# Fitting a minibinder to an anti-sigma factor antagonist

How does a small protein grip a surface that is both oily and charged? Our site, on an anti-sigma factor antagonist from Phycisphaerae, mixes nonpolar side chains with acids and bases. Covering the first kind sheds water favorably, while burying the second without a partner is costly.

Target: MKMHFEEHRSAVVLRLEGEFTHEDVDGFRRRCQEWLDRTTGSWIVDGAGMERIDSAGLESLLWFADELRRGAGRLRLANLGDLVAKAMIVTRLDRRFEIHTTIEEAARSLARSEAA

Starting binder: GKLTVREFIRIAMKYWGEFEREAKYYPSAEAYVDLLMERHGTDFEENVEAIYELFEENWEIAIQ

Predicted complex (target, then binder):
Amino acid sequence: MKMHFEEHRSAVVLRLEGEFTHEDVDGFRRRCQEWLDRTTGSWIVDGAGMERIDSAGLESLLWFADELRRGAGRLRLANLGDLVAKAMIVTRLDRRFEIHTTIEEAARSLARSEAA
Amino acid sequence: GKLTVREFIRIAMKYWGEFEREAKYYPSAEAYVDLLMERHGTDFEENVEAIYELFEENWEIAIQ
């Protein structure tokens, strides 16, 4: 799995490409932790390139959301393909994550959340 | 007792593939759960309530 981090004023955008499986867990956690040690605030995961996710990948996204909440940050998911979106519904994670069609919508939701 | 979020994720992902392929051949989620109890045995039985709710909630989508 490839990970691309882009820092913006209001959030870090993390683009995931390929398959997110148990083989990617250690790398995902390590790279995200390095960023969490240096930044505070909210993140948007761009899933446009994410082809498939297994239970370990889903657990890793949940771990990341929990880590962000400890720092008062929020996580949004955006651009999920049909297969990944279905996995979120089946596992009831669609109730635990805020999922948007586009990055722009996700960014707006973060702005509303912070204004409250 | 109740499953943790992570336990439910693992269970849902474990059985969803079979469900999505097979559900249309059964008259109800209950009938399909009965089959899976026979197929998988004790491990399935421990989680049968959560799996039944998973299948019932997603039945209409799976049988399309």
């Amino acid at each position: 799995m490839k990970m691309h981090f882009e820092e913006h004023r209001s959030a870090v955008v993390l683009r995931l490409e390929g398959e997110f499986t148990h083989e990617d867990v250690d790398g995902f956690r390590r790279r995200c932790q390095e960023w969490l040690d240096r930044t505070t605030g909210s993140w948007i995961v761009d899933g446009a390139g994410m082809e498939r996710i297994d239970s370990a990948g889903l657990e890793s996204l949940l771990w990341f959301a929990d880590e962000l909440r400890r720092g008062a940050g929020r996580l949004r998911l955006a651009n999920l393909g049909d297969l990944v979106a279905k996995a979120m519904i089946v596992t009831r994670l669609d109730r635990r994550f805020e999922i948007h069609t586009t990055i722009e919508e996700a960014a707006r939701s973060l702005a509303r959340s912070e204004a409250a | 007792g109740k499953l943790t979020v992570r336990e439910f994720i693992r269970i849902a992902m474990k059985y969803w593939g079979e469900f999505e392929r097979e559900a249309k051949y059964y008259p109800s989620a209950e009938a399909y759960v009965d089959l899976l109890m026979e197929r998988h045995g004790t491990d399935f039985e421990e989680n049968v309530e959560a799996i039944y709710e998973l299948f019932e909630e997603n039945w209409e989508i799976a049988i399309q």

All structures and binding changes here are computational predictions, not observations. The 64-residue binder starts with helices 1 and 3 facing the target. Each mutant is built from, and compared with, the best so far, our working design. Edits always refer to the binder.

## Mutant 1: p.Arg6Glu and p.Phe8Leu

Problem: How do these edits affect recognition of the target?

Solution: Predicted recognition suffers greatly, and no reliable pose emerges. In helix 1, Arg6 pairs with target Asp66 and lies against Glu59, while Phe8 covers target Thr91 and Arg92. Glutamate may repel those acids and leucine may cover less, but we cannot separate the effects.

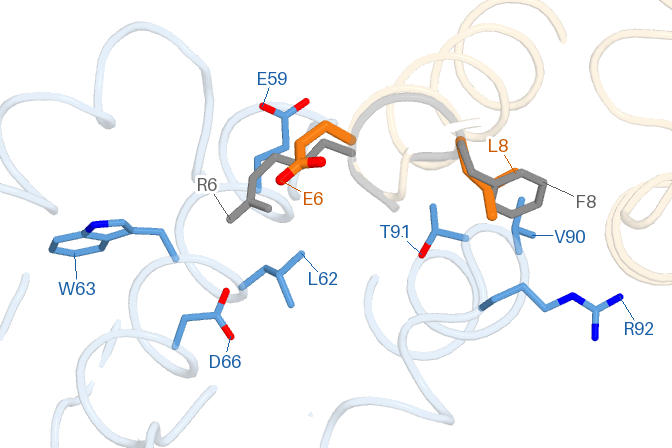
p.Arg6Glu and p.Phe8Leu near target Glu59, Asp66, Thr91 and Arg92, with old side chains gray, new ones orange and target residues blue. In every panel, a dashed line is a polar contact in that particular model; only those that persist from model to model count as bonds in the text.

## Mutant 2: p.Phe8Tyr

Problem: Would this mutant outcompete the working design?

Solution: Plausibly yes, the model predicts, and it becomes the working design. Tyrosine rests on target Thr91 and Arg92 just as phenylalanine does. Its hydroxyl may suit this partly polar spot, though no new contact explains the gain.

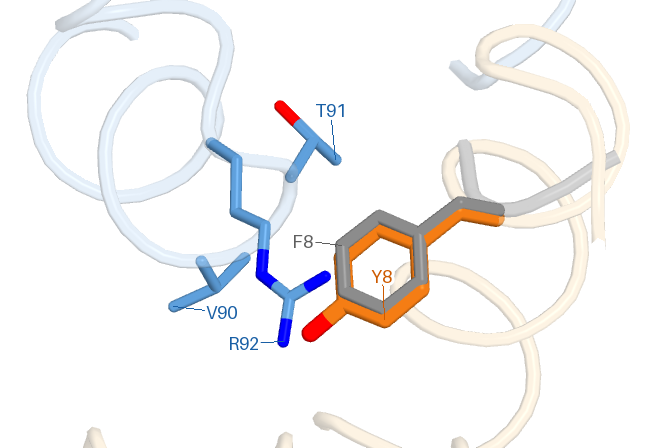
p.Phe8Tyr beside target Thr91 and Arg92.

## Mutant 3: p.Tyr8Trp and p.Met13Leu

Problem: How does this pair fare against the target?

Solution: It fares worse in the prediction, so we keep neither edit. Trp8 adds a hydrogen bond to the backbone of target Thr91. However, helix 1's Met13 spans target Asp54, Ser55, Leu58, Ala87 and Thr91, whereas leucine reaches only Ser55 and Thr91. That lost reach may outweigh the bond.

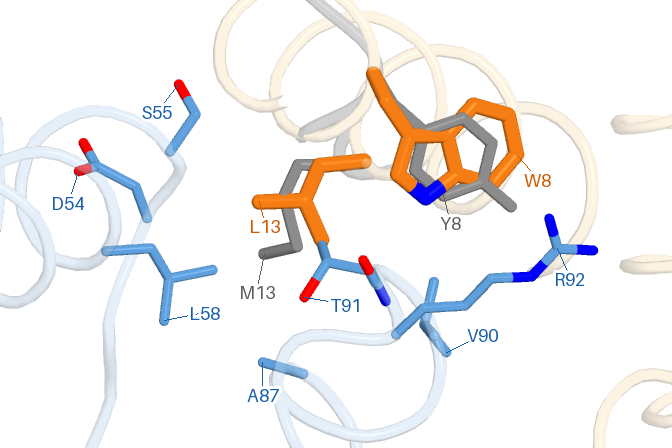
p.Tyr8Trp and p.Met13Leu near target Ser55, Leu58, Ala87 and Thr91.

## Mutant 4: p.Asn58Pro

Problem: What should this edit do to binding strength?

Solution: Probably weaken it greatly, and the model cannot place the binder with confidence. Asn58 sits in helix 3 against target Val90. Proline lacks the amide hydrogen that a helix needs and may distort this one. Asparagine stays.

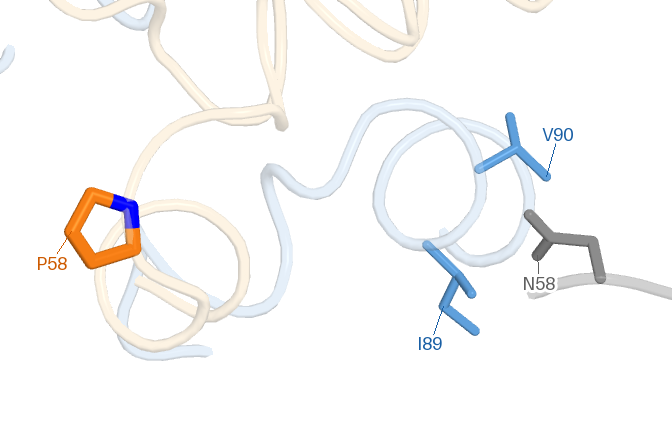
p.Asn58Pro, overlaid on the earlier pose, near target Ile89 and Val90.

## Mutant 5: p.Val5Ala and p.Glu20Lys

Problem: What happens to recognition with these edits?

Solution: Predicted recognition falls sharply, leaving no dependable pose, and we drop both. In helix 1, Val5 touches target Arg96 and Glu20 forms a salt bridge with target Lys86. Alanine offers less surface and lysine brings a like charge, so either could contribute.

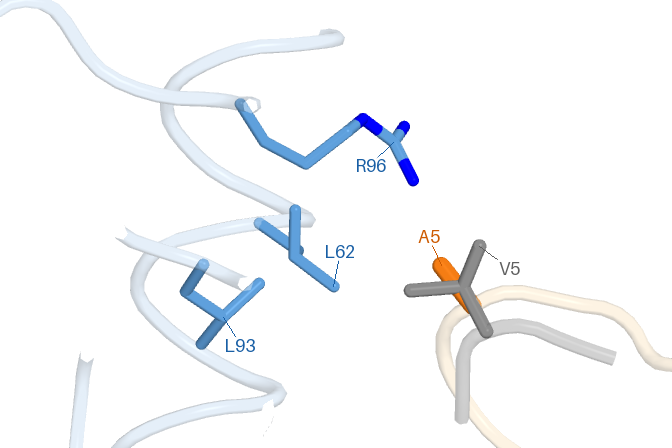
p.Val5Ala near target Leu62, Leu93 and Arg96.

## Mutant 6: p.Tyr8Phe, p.Ile9Asn, p.Glu53Leu and p.Glu57Lys

Problem: Would this combination beat the working design?

Solution: No, it is predicted to lose heavily, and its placement is uncertain. Helix 1's Ile9 nestles among target Ser55, Leu58, Thr91 and Leu93, a largely nonpolar setting that probably disfavors asparagine. Helix 3 also gives up the acids that pair with target Arg92 and Arg95, and position 8 loses its hydroxyl. No single cause is isolated.

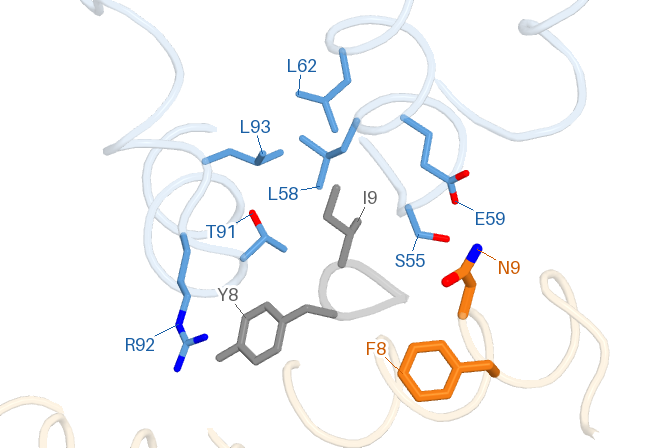
p.Ile9Asn and p.Tyr8Phe, overlaid on the earlier pose, near target Leu58, Thr91, Arg92 and Leu93.

## Mutant 7: p.Ala12Ser

Problem: How does this mutant compare with the working design?

Solution: It is predicted to fare worse, so alanine stays. In helix 1, Ala12 touches target Thr91. Serine adds target Val90, and binder Tyr8 gains a hydrogen bond to target Arg92. These contacts do not explain the decline, though burying a hydroxyl may carry a cost.

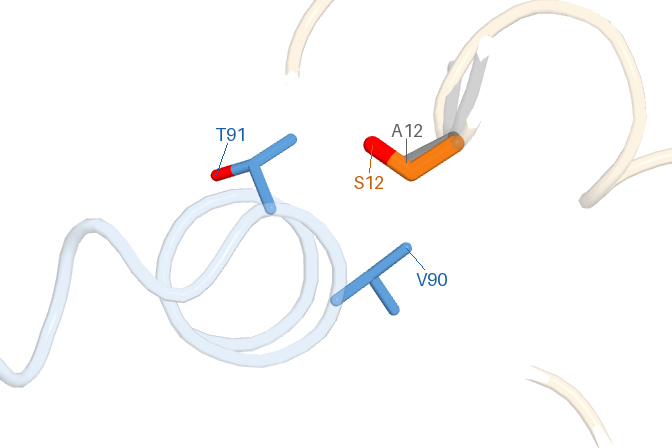
p.Ala12Ser beside target Val90 and Thr91.

## Mutant 8: p.Leu54Asn and p.Ala62Leu

Problem: What would you expect these edits to do to binding?

Solution: Probably strengthen it, says the model, and we carry both forward. In helix 3, Leu54's packing on target Val90 gives way to Asn54's hydrogen bonding with the backbone of Ile89 and Val90. Leu62 reaches target Lys86 and Val90, where alanine has no steady contact.

Binder Phe55 now meets target Val90, Asn58 meets Ile89, and Gln64 makes a backbone hydrogen bond with Lys86. A closer-fitting helix 3 seems to outweigh the loss of salt bridges from binder Glu20 to target Lys86, and from Glu53 and Glu57 to Arg92.

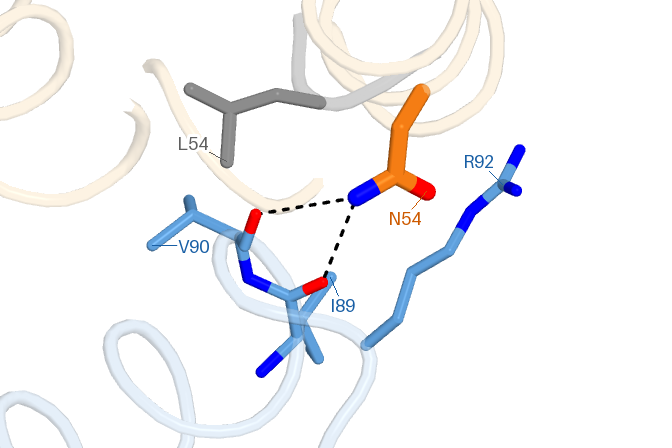
p.Leu54Asn near target Ile89, Val90 and Arg92, with the old binder overlaid on the new pose.

## Mutant 9: p.Ala12Ser

Problem: How does this edit affect recognition in the current working design?

Solution: Predicted recognition looks essentially the same, and we keep alanine. Both side chains simply touch target Thr91. The earlier penalty is absent, which suggests that serine's effect depends on its surroundings.

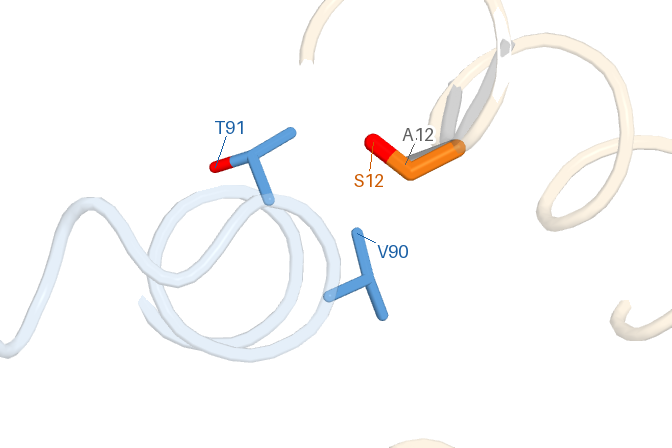
p.Ala12Ser next to target Val90 and Thr91.

## Mutant 10: p.Ala12Ser, p.Trp16Leu, p.Tyr25Asp and p.Leu35Ala

Problem: Would this mutant outcompete the working design?

Solution: Plausibly it would, by prediction, and all four edits go forward. Ser12 now hydrogen-bonds to the backbone of target Val90 and packs against Val90 and Thr91. Along helix 1, Trp16 covers target Lys86 and Val90, whereas the smaller leucine settles on Ala87 and Val90, perhaps letting serine find its partner. Binder Leu62 also gains a backbone hydrogen bond with target Lys86.

Binder positions 25 (helix 1) and 35 (helix 2) have no steady target contact before or after. The credit belongs to the set.

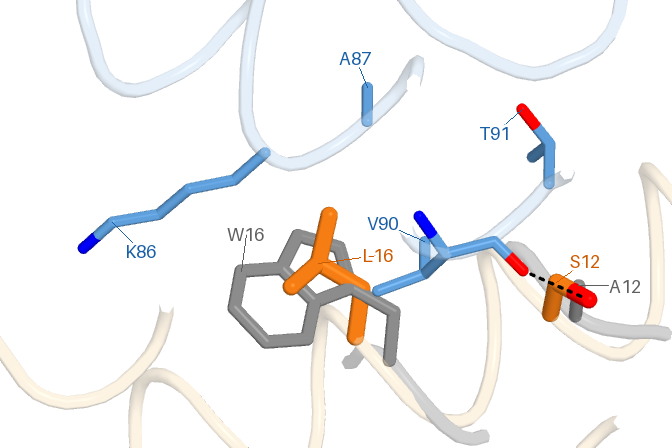
p.Trp16Leu and p.Ala12Ser near target Lys86, Ala87, Val90 and Thr91.

## Mutant 11: p.Arg10Glu, p.Glu20Gln, p.Phe55Met and p.Leu62Ala

Problem: How does this combination fare?

Solution: Far worse in the model, with no trustworthy pose, so we discard it. In the working design, Arg10 pairs with target Glu59, and Glu20 again pairs with target Lys86. The edits reverse one charge, neutralize the other and trim the side chains that helix 3 lays on target Val90. Any of these could matter.

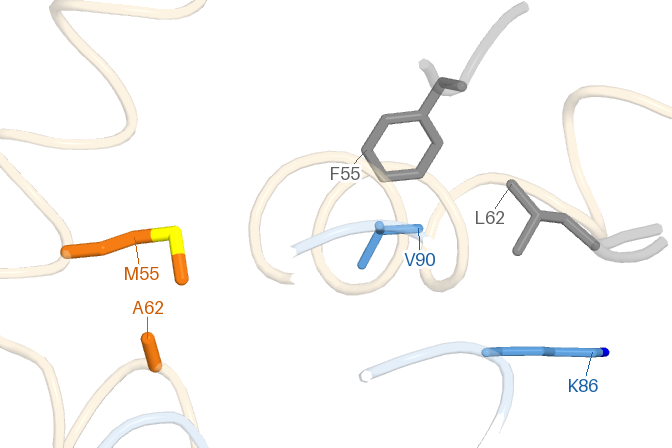
p.Leu62Ala and p.Phe55Met, overlaid on the earlier pose, near target Lys86 and Val90.

## Mutant 12: p.Val5Arg

Problem: What, if anything, should this edit do to binding strength?

Solution: Probably nothing, the model suggests, so valine stays. Val5 touches target Arg96. Arginine instead lies on target Leu62 and pairs with Glu59, but brings its charge close to Arg96. Binder Arg6 and Arg10 lose their own bridges to Glu59, so the new bridge looks like a trade.

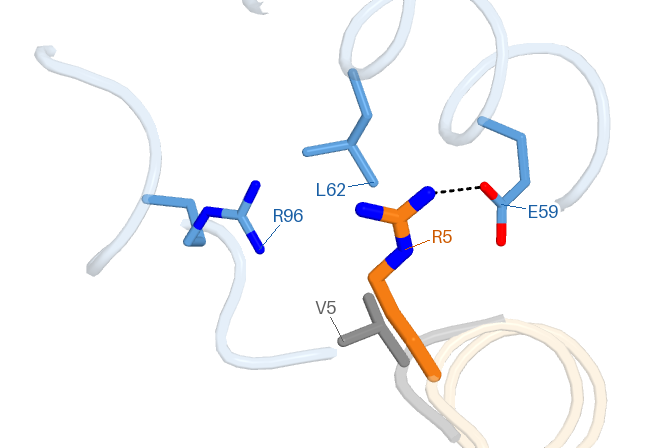
p.Val5Arg among target Glu59, Leu62 and Arg96.

## Mutant 13: p.Ile9Val, p.Arg10Lys, p.Leu16Glu and p.Leu62Arg

Problem: How does recognition respond to these edits?

Solution: Predicted recognition suffers badly, no convincing pose appears, and none is kept. Valine shortens the side chain facing target Leu58 and Leu93, while lysine preserves the charge facing Glu59. The likelier trouble is that two leucines on target Val90 become charged, with Arg62 also close to target Lys86.

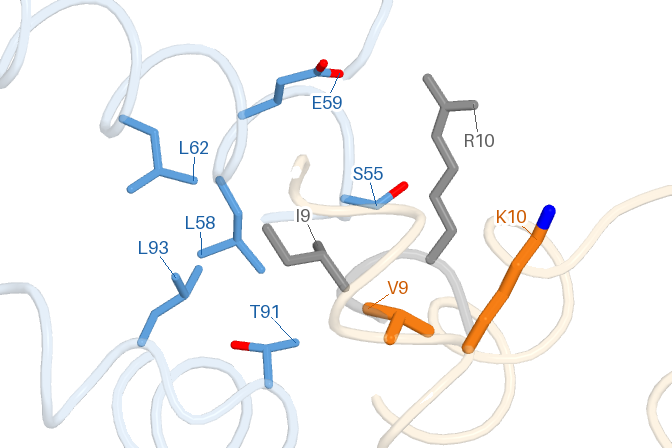
p.Ile9Val and p.Arg10Lys near target Leu58, Glu59 and Leu93.

## Mutant 14: p.Val5Leu and p.Gln64Glu

Problem: Would this pair win against the working design?

Solution: No, it is predicted to lose, and we set it aside. Leu5 touches target Arg96 as valine does, and binder Asn54 gains contact with target Arg92. At the binder's tail, however, Gln64's backbone hydrogen bond with target Lys86 fades to a glancing contact with glutamate. That may explain the loss, since opposite charges need not find each other.

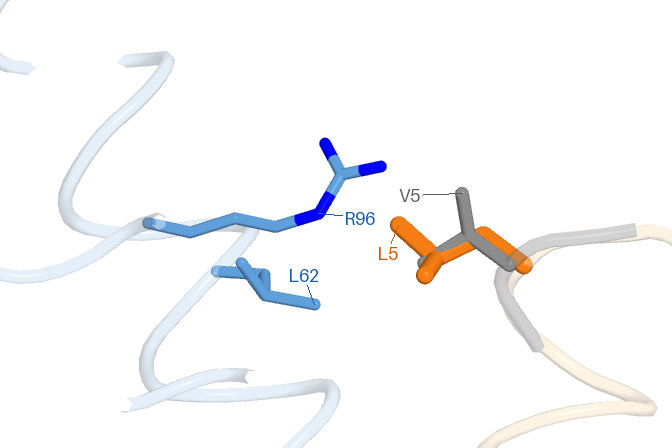
p.Val5Leu near target Leu62 and Arg96.

## Mutant 15: p.Arg6Glu and p.Glu20Leu

Problem: How do these edits fare against the target?

Solution: Far worse by prediction, so neither stays. Position 6 swaps a salt bridge with target Glu59 for one with Arg96, and Leu20 rests on target Lys86 without pairing with its charge. The pose shifts. Binder Tyr8, Met13 and Leu16 find new contacts, but Ile9 leaves target Ser55 and Leu58, and Val5 leaves Arg96. The altered charges may pull helix 1 out of its seat.

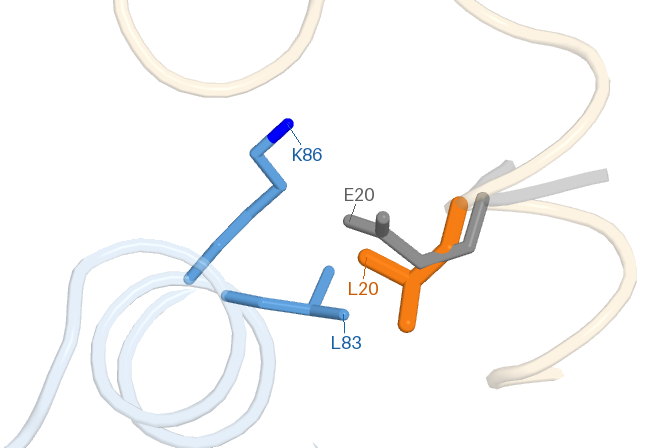
p.Glu20Leu near target Leu83 and Lys86, with the old binder overlaid on the new pose.

## Mutant 16: p.Leu62Ala

Problem: What would you expect this edit alone to do to binding?

Solution: Probably weaken it greatly, with no reliable modelled pose. Leucine stays, covering target Lys86 and Val90 and making a backbone hydrogen bond with Lys86. Earlier designs manage with alanine, so the remodelled interface seems to have come to depend on this anchor. This edit alone could account for mutant 11.

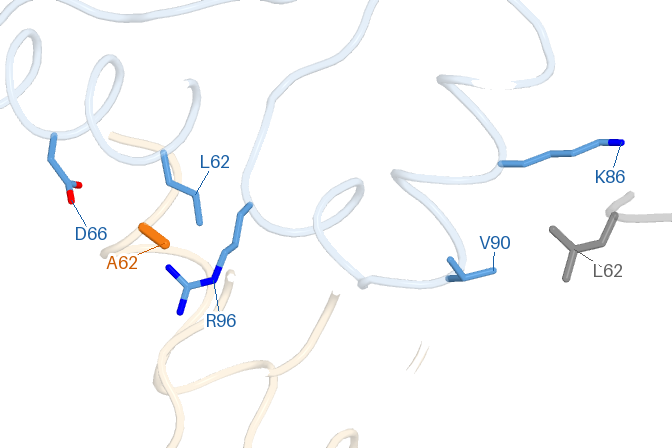
p.Leu62Ala, overlaid on the earlier pose, near target Lys86 and Val90.

## Mutant 17: p.Arg6Gln, p.Glu20Val, p.Ala50Met and p.Ile61Arg

Problem: What do these edits mean for recognition?

Solution: Predicted recognition looks about the same, and the working design stands. Gln6 still touches target Glu59 and Val20 grazes Leu83 and Lys86, but both salt bridges disappear. In helix 3, Met50 loses alanine's faint contact with target Arg92. Arg61, replacing a marginal contact, lies on target Ile89 and pairs with Asp94. Binder Glu57 also regains its bridge to target Arg92, so gains plausibly offset losses.

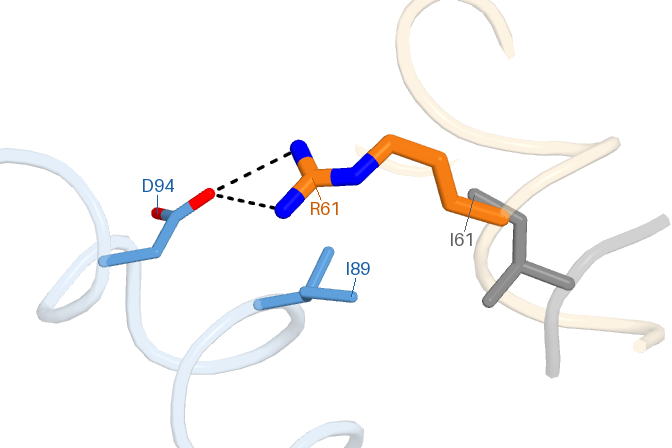
p.Ile61Arg beside target Ile89 and Asp94.

## What does this target want from a binder?

The best design overall is mutant 10, carrying p.Phe8Tyr, p.Ala12Ser, p.Trp16Leu, p.Tyr25Asp, p.Leu35Ala, p.Leu54Asn and p.Ala62Leu. It is predicted to bind far better than the start, with a confidently modelled interface.

Final binder: GKLTVREYIRISMKYLGEFEREAKDYPSAEAYVDALMERHGTDFEENVEAIYENFEENWEILIQ

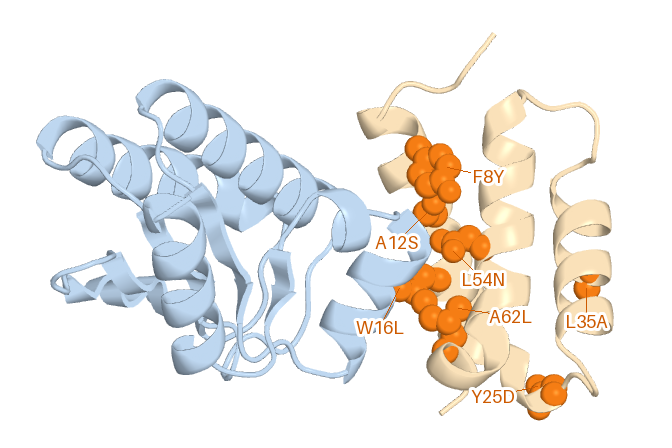
The final complex, with the target pale blue, the binder pale orange and side chains that differ from the start as orange spheres.

The predictions favor nonpolar cover from both helices. Binder Ile9 and the long, flexible Met13 lie around target Leu58 and Thr91, while Leu16, Phe55 and Leu62 surround target Val90. The clearest single-edit evidence supports tyrosine at binder position 8 and leucine at 62.

They also favor small polar side chains that reach the target backbone at Ile89 and Val90, namely Asn54 and Ser12, though each helps only in company. At the rim, binder Arg6 and Arg10 complement target Glu59, and Glu20 complements Lys86, but some of these bridges appear exchangeable for others.

The predictions argue against proline within helix 3 and against shrinking binder Leu62. With less certainty, since these edits come in groups, they also disfavor shortening Met13, putting polar or charged groups in place of Ile9, Leu16 or Leu62, and reversing the rim charges.